The target is an HPr domain-containing protein from unclassified Candidatus Omnitrophota.

Target sequence: MKVKKKMRVRAKLGLHARPAAMFVEAANKFISKIRVRKDDLVVDGKSILNILMLGVECGDEILVEAEGEDAHQAVETLQEIVDKEDV

Starting binder, a nanobody numbered sequentially along its chain: DVQLVESGGGLVHPGGSLRLSCAASGRTVNFAAMGWFRQAPGKDREFVAAIRRDEITKYYADSVQGRFTISRDNDKNSVYLQMNSLKPEDTAVYYCAALEALRRGSDRVVDEYWGRGTQVTVSS

Modelled complex:
Amino acid sequence: MKVKKKMRVRAKLGLHARPAAMFVEAANKFISKIRVRKDDLVVDGKSILNILMLGVECGDEILVEAEGEDAHQAVETLQEIVDKEDV
Amino acid sequence: DVQLVESGGGLVHPGGSLRLSCAASGRTVNFAAMGWFRQAPGKDREFVAAIRRDEITKYYADSVQGRFTISRDNDKNSVYLQMNSLKPEDTAVYYCAALEALRRGSDRVVDEYWGRGTQVTVSS
Repeated sequence: MKVKKKMRVRAKLGLHARPAAMFVEAANKFISKIRVRKDDLVVDGKSILNILMLGVECGDEILVEAEGEDAHQAVETLQEIVDKEDV
Repeated sequence: DVQLVESGGGLVHPGGSLRLSCAASGRTVNFAAMGWFRQAPGKDREFVAAIRRDEITKYYADSVQGRFTISRDNDKNSVYLQMNSLKPEDTAVYYCAALEALRRGSDRVVDEYWGRGTQVTVSS
């Protein structure tokens, strides 16, 4: 099962610091493989160093792709994290 | 190809300081990011600190914020971790990591490189 979804990052710090840690922690709870794309760069969504390298700022769009038996639940959970403004 | 070699580990009393170094050798690479991870016996490897290519943008795990400082020297392909106010819970093998972005068709993908680790022991 493969699920892709565009997400606009609402956190004021983008996917840096605590929002990045929250994203990666959540992604690691799922069996699915998680990939995150910004522009032409594709990284492992379960790796904090990968997420930090991606350079996602507030207001940026990313493509989150999950592949596995829990892919739908993974994308839903990650969307909730990316939607938070106060992180 | 590319090898990461950590140094500077050792035994220190609580409250002490250590400075870790990690040098990359082999092919010339301007890493997009470099960082430090650690693994205590019986625990999962955990993130400690990271620094981007700009040498300014830095990230820290909550457990080390304010005590550890990451820096890098792009000219020497090296990353450093200054560890102050060390606690017994900081005892671990510390690993250097670096990320290289590579072209794969119309995409860039990421290769990760890891060092062999250096032991840090904080004991009273």

The structures and all effects on binding described here were computed by a predictive model, not measured.

The first round combined Met34→Ile in the binder's CDR1 with Glu112→His in CDR3, and the variant ranked far lower than the starting design. Met34 had only grazed the target's Leu49, whereas Glu112 had hydrogen-bonded to the target's Ser47 and Asn50. Losing those bonds was a plausible cause, but the model could not place the variant reliably, and the two mutations could not be separated.

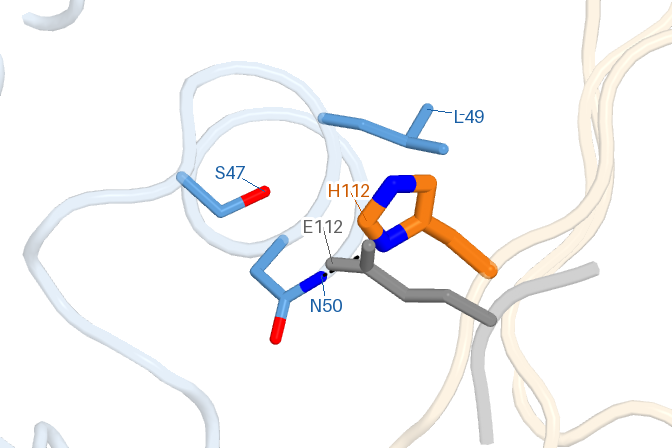
Glu112→His near the target's Ser47, Leu49 and Asn50, with the old side chain in gray, the new one in orange and target residues in blue. Throughout, dashed lines are the polar contacts of just the one model drawn; the text goes by what most predictions agree on, which may be fewer bonds.

Leu99→Trp and Arg108→Phe, both in CDR3, gave a much poorer predicted binder. Leu99 had rested against Leu49, Asn50 and Met53 on a target helix. Arg108 had formed a salt bridge with the target's Asp40 and backbone-to-backbone hydrogen bonds with Asp40 and Val42. No dependable complex emerged, perhaps because tryptophan was too bulky or because phenylalanine could not supply the charge.

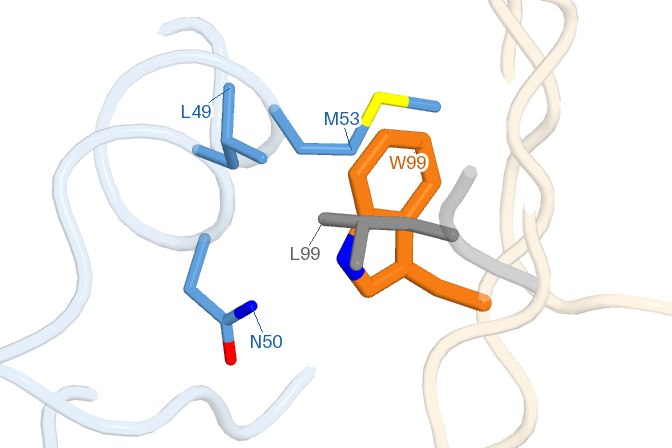
Leu99→Trp beside the target's Leu49, Asn50 and Met53.

Asp107→Glu in CDR3 was predicted to be harmless but no help. Although one methylene group longer, glutamate made the same salt bridge to the target's Arg37 and the same contact with its Val42. The starting design remained the current lead.

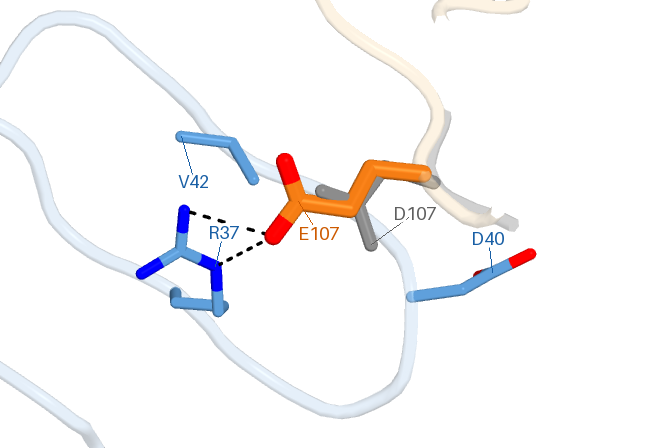
Asp107→Glu with the target's Arg37, Asp40 and Val42.

Tyr59→Asp in CDR2, together with Arg103→His in CDR3, came out about level with the current lead. Aspartate preserved tyrosine's hydrogen bond to the target's His16 and its contacts with His16 and Leu52. Histidine gave up Arg103's salt bridge to the target's Asp40, suggesting that this bridge was dispensable, possibly because the binder's Arg108 also paired with Asp40. Neither mutation was kept.

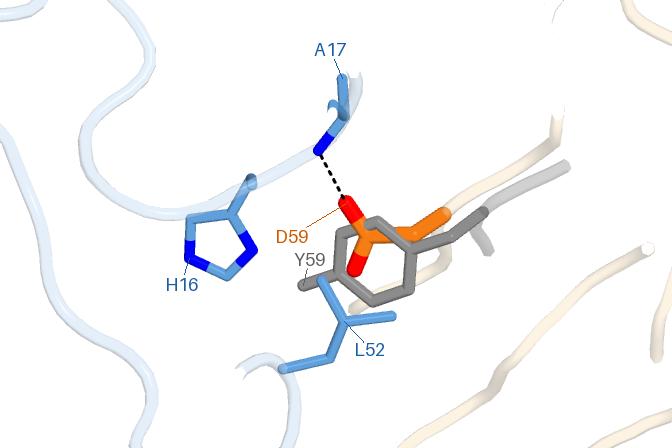
Tyr59→Asp near the target's His16, Ala17 and Leu52.

With Arg52→Tyr in CDR2 and Leu99→Phe, the nanobody was less likely to bind, by the model. Tyrosine still hydrogen-bonded to the backbone of the target's Leu52 and Met53, but Phe99 retained only Leu49 among leucine's helix partners. The binder's Ala32, Phe37 and Phe47 also lost contacts with that helix, as though the new rings had disturbed its seating.

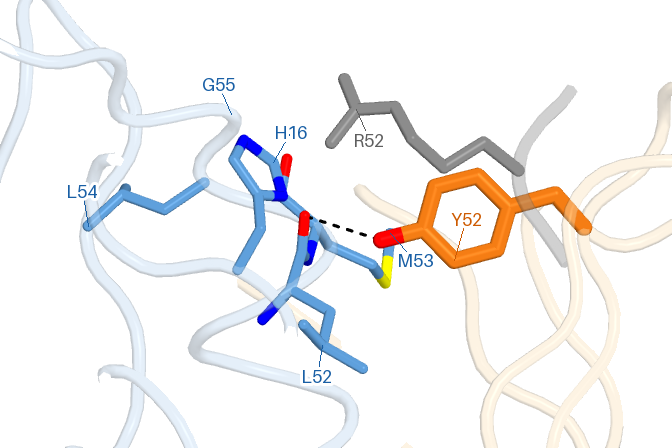
Arg52→Tyr with the target's His16, Leu52, Met53, Leu54 and Gly55.

Gly35→Trp in CDR1 and Arg108→Val came out far behind in the prediction, without a reliable binding arrangement. Gly35 had lain just within reach of the target's Leu49, where there may have been no room for an indole. Valine, for its part, could not replace arginine's salt bridge to the target's Asp40. Either change could have been responsible.

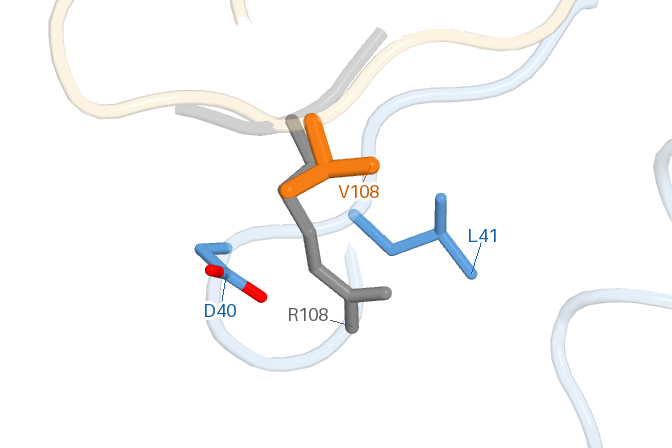
Arg108→Val beside the target's Asp40 and Leu41.

Ala33→Met in CDR1, paired with Asp107→Glu, ranked higher. Alanine had touched the target's Leu49 and Met53, while the longer, flexible methionine lay against Leu52 and Met53. Glu107 maintained the bridge to the target's Arg37 and had been neutral alone, so the gain probably came from methionine fitting the hydrophobic helix face. The binder's Tyr59 lost its hydrogen bond to the target's His16, and Leu99 its contact with Asn50. This double mutant became the current lead.

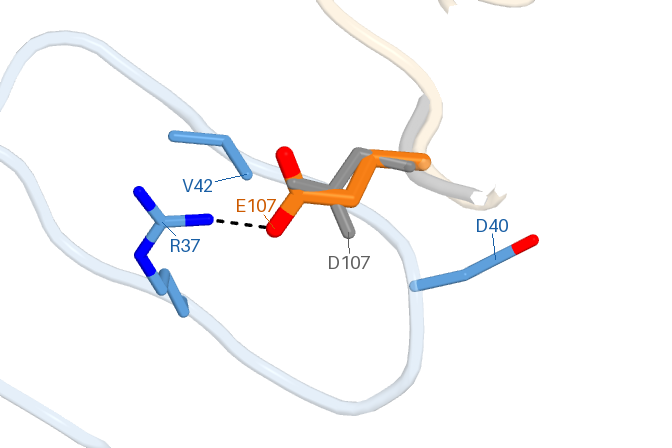
Asp107→Glu alongside the target's Arg37, Asp40 and Val42.

Met33→Phe, with Ser106→Lys in CDR3, was predicted to be harmful. Phenylalanine met the same target residues as methionine, Leu52 and Met53, and position 106 still only brushed the target's Asp40. A rigid ring may have suited the helix less well than a flexible chain, but the contacts did not explain the loss.

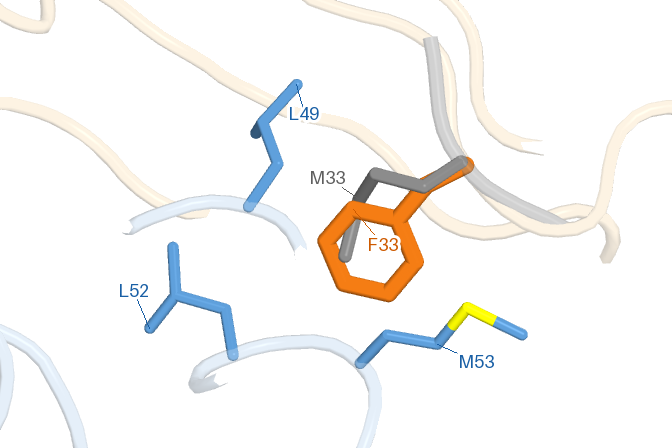
Met33→Phe with the target's Leu49, Leu52 and Met53.

Val110→Leu in CDR3 left the ranking essentially unchanged. Valine had leaned on the target's Met53, and leucine also reached Leu41, Val43 and Asn50, spanning strand and helix. The binder's Met33 picked up the target's Leu49 as well. The broader contact brought no predicted advantage, so valine stayed.

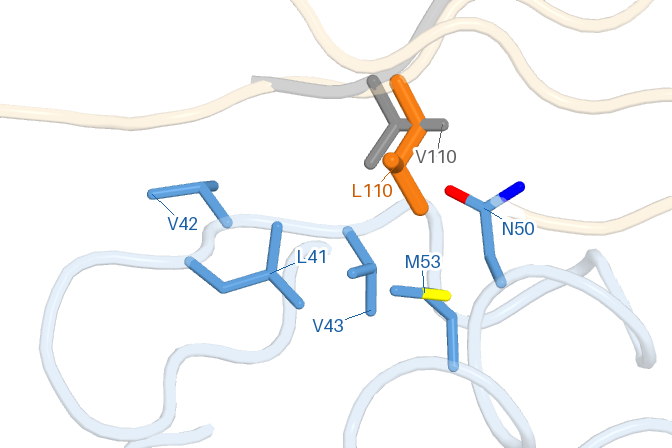
Val110→Leu among the target's Leu41, Val42, Val43, Asn50 and Met53.

Glu112→Leu alone made a poorer predicted binder. Leucine's side chain could not accept the hydrogen bonds that glutamate had formed with the target's Ser47 and Asn50, and it scarcely reached Leu49. The binder's Val110 also slipped away from the target's Met53. This polar spot at the start of the helix appeared to need a polar partner.

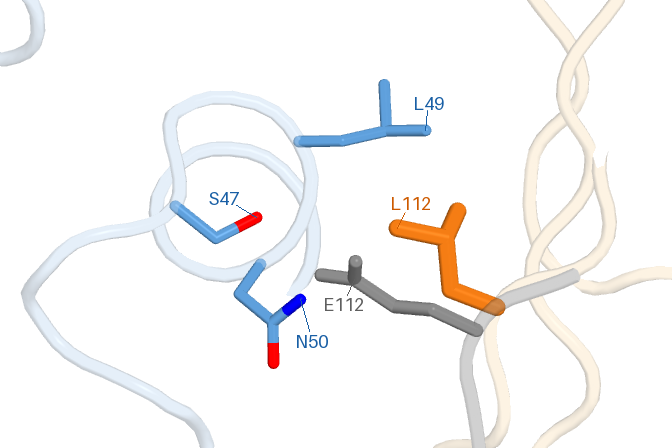
Glu112→Leu near the target's Ser47, Leu49 and Asn50.

Glu107→Phe and Val109→Thr in CDR3 ranked about the same as the current lead and were not adopted. Phenylalanine gave up the salt bridge to the target's Arg37 and lay against Asp40 and Val42, while threonine, like valine, hardly met Val42. The bridge was apparently not essential, perhaps because the ring's packing made up for it.

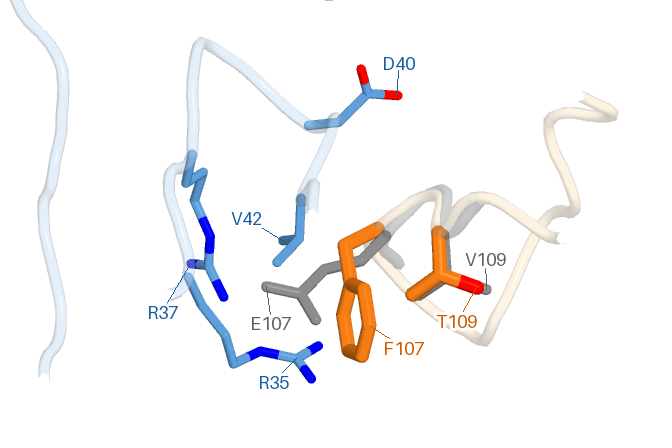
Glu107→Phe and Val109→Thr with the target's Arg35, Arg37, Asp40 and Val42.

Leu99→Phe combined with Glu107→Lys was predicted to be very harmful. Lysine put a positive charge beside the target's Arg37, replacing attraction with likely repulsion. Phe99 kept leucine's contacts with the target's Leu49 and Met53, but other binder residues gathered against Leu49, and Glu112 lost its hydrogen bond to the target's Ser47. Both the charge and a shifted fit may have contributed.

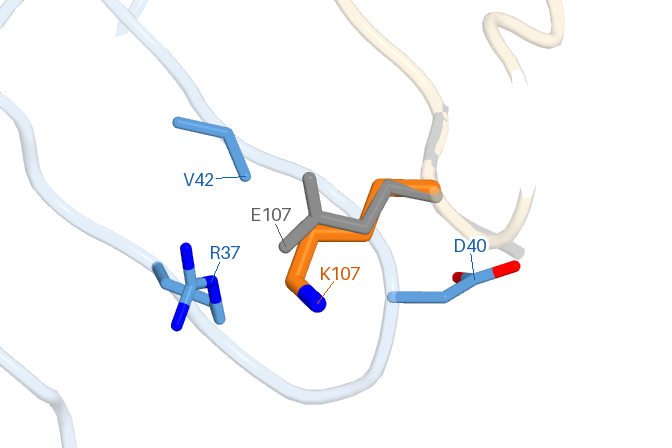
Glu107→Lys beside the target's Arg37, Asp40 and Val42.

Asp111→Lys in CDR3 came out ahead in the prediction. Neither side chain made a consistent contact with the target, so the contacts offered no explanation. Reversing the charge might have influenced the loop's shape or longer-range electrostatics. Lys111 joined Met33 and Glu107 in the current lead.

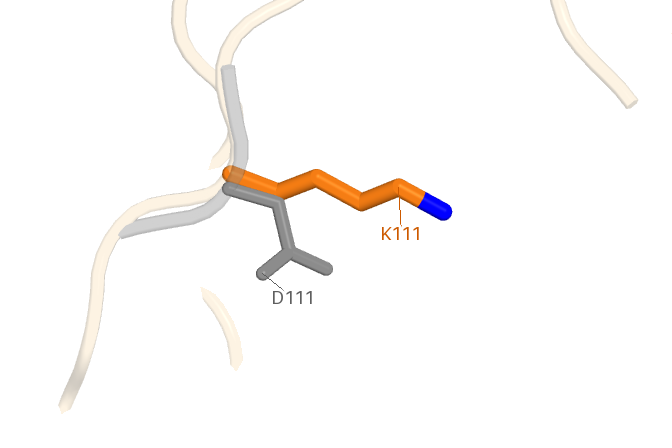
Asp111→Lys, with no target residue near enough to be drawn.

Tyr59→Gly and Glu112→Gly made the nanobody far less likely to bind, by the model, which found no convincing placement for it. The mutations removed the tyrosine that had covered the target's Leu52 and the carboxylate that had engaged its Ser47 and Asn50. The outcome agreed with the earlier cost of replacing Glu112, though the missing ring or the added backbone flexibility could also have mattered.

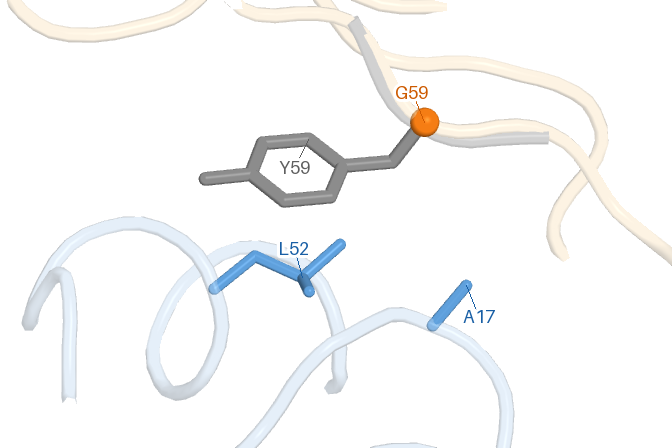
Tyr59→Gly near the target's Ala17 and Leu52, with the variant superimposed on the earlier design's pose.

Leu99→Ile with Val109→Ile ranked lower. Ile99 still touched the target's Leu49 and Met53, and position 109 remained at the fringe of Val42, but the binder's Val110 lost a contact with the target's Asn50. Isoleucine branches closer to the backbone than leucine and may have fitted the helix less well, although the second mutation left this uncertain.

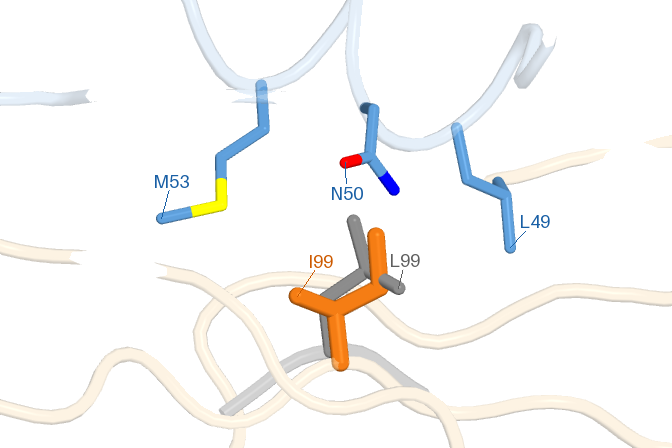
Leu99→Ile with the target's Leu49, Asn50 and Met53.

Leu99→Phe and Glu107→Leu fell far behind in the prediction. Leu107 lay against the target's Arg37, Asp40 and Val42 but offered no salt bridge. Phe99 stayed on the target's Leu49 and Met53, yet the binder's Glu112 again lost Ser47, and its Ala32 lost Met53. Since an uncharged residue at 107 had been tolerated before, Phe99 was a reasonable suspect, though it was never tested alone.

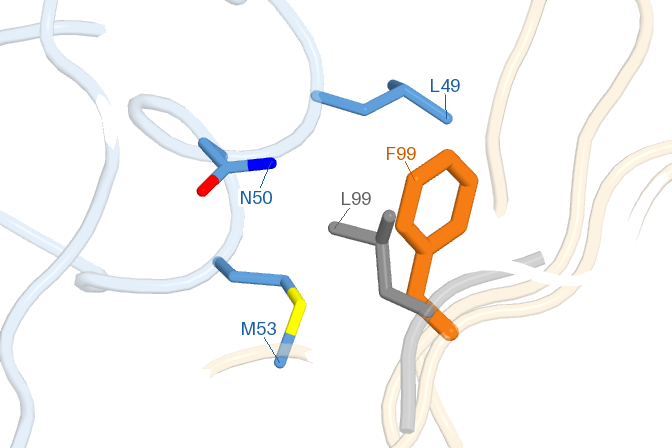
Leu99→Phe against the target's Leu49, Asn50 and Met53.

Arg52→Leu together with Glu107→Tyr yielded a poorer predicted binder. Arginine had touched the target's Met53 and hydrogen-bonded to the backbone of Leu52 and Met53, whereas leucine made no lasting contact. Tyr107 retained the target's Val42 but not the bridge to Arg37. The earlier tolerance of a ring at 107 pointed tentatively to position 52 as the larger loss.

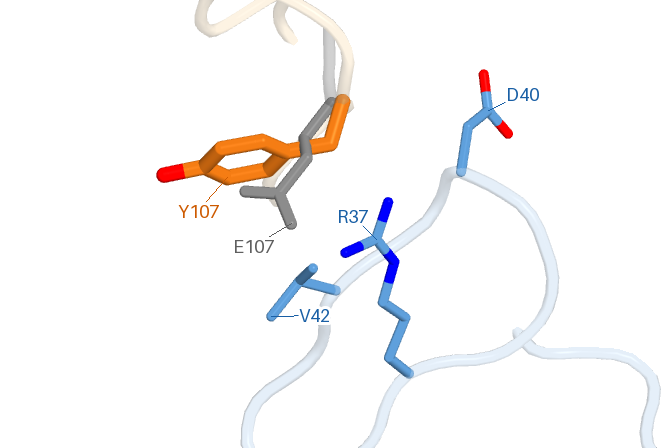
Glu107→Tyr near the target's Arg37, Asp40 and Val42.

Ala97→Val and Arg108→Lys, both in CDR3, came out behind the current lead. Lysine preserved the backbone hydrogen bonds to the target's Asp40 and Val42, but lost the salt bridge to Asp40 despite its positive charge. Valine pressed more fully on the target's Leu49 than alanine had, and the binder's Phe47 moved from the target's Leu52 toward Leu49. Either crowding or the loss of arginine's longer, forked side chain could have explained the drop.

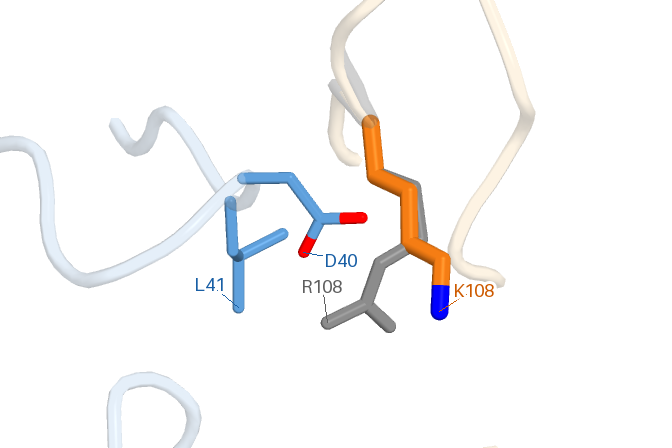
Arg108→Lys with the target's Asp40 and Leu41.

Arg52→Phe on its own was predicted to be harmful. The ring packed against the target's Leu52 and Met53 but could not hydrogen-bond to their backbone, and a salt bridge between the binder's Asp62 and the target's Arg18 also disappeared. Backbone carbonyls near the end of a helix often lack partners, which may be why arginine suited this site better.

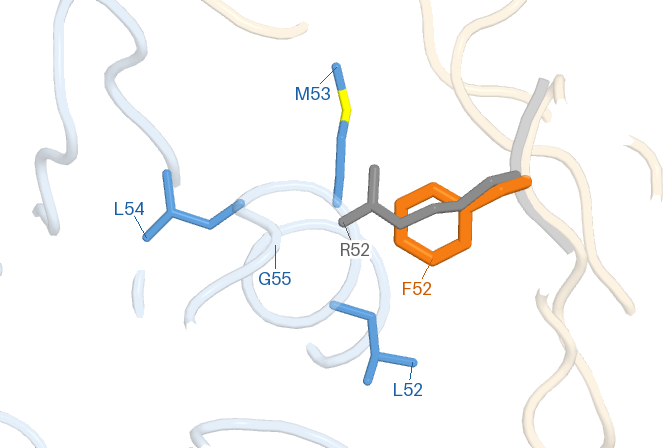
Arg52→Phe beside the target's Leu52, Met53, Leu54 and Gly55.

The best design overall carried Ala33→Met, Asp107→Glu and Asp111→Lys. It ranked far higher than the starting nanobody, and its interface was predicted with confidence.

Final sequence: DVQLVESGGGLVHPGGSLRLSCAASGRTVNFAMMGWFRQAPGKDREFVAAIRRDEITKYYADSVQGRFTISRDNDKNSVYLQMNSLKPEDTAVYYCAALEALRRGSERVVKEYWGRGTQVTVSS

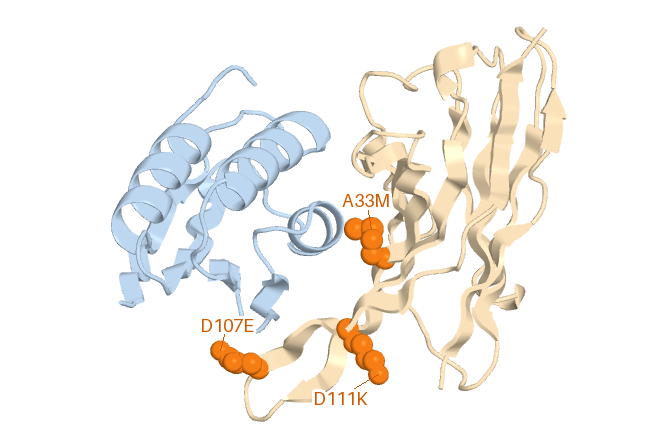
The whole final complex, with the target in pale blue, the binder in pale orange and the side chains that differ from the start as orange spheres.

Against this target, the predictions favor a close hydrophobic fit around the helix bearing Ile48, Leu49, Leu52 and Met53. The binder supplies it with a flexible methionine at 33, leucine at 99, valine or leucine at 110, and the framework rings of Phe37 and Phe47. More bulk is not generally rewarded: variants with aromatic residues at 33, 35 or 99 all ranked lower, although each also carried a second mutation.

Around that patch, the predictions favor specific polar partners. The binder's Arg52 donates hydrogen bonds to the target's backbone at Leu52 and Met53, and Glu112 engages the target's Ser47 and Asn50, so hydrophobic replacements at either position are best avoided. Arginine appears preferable at 108, where the backbone pairs with the target's Asp40 and Val42 and the side chain bridges to Asp40. Position 107 accepts either acid opposite the target's Arg37, and seemingly phenylalanine, but a positive charge there looks unfavorable. Lysine is favored over aspartate at 111, even without a steady contact with the target.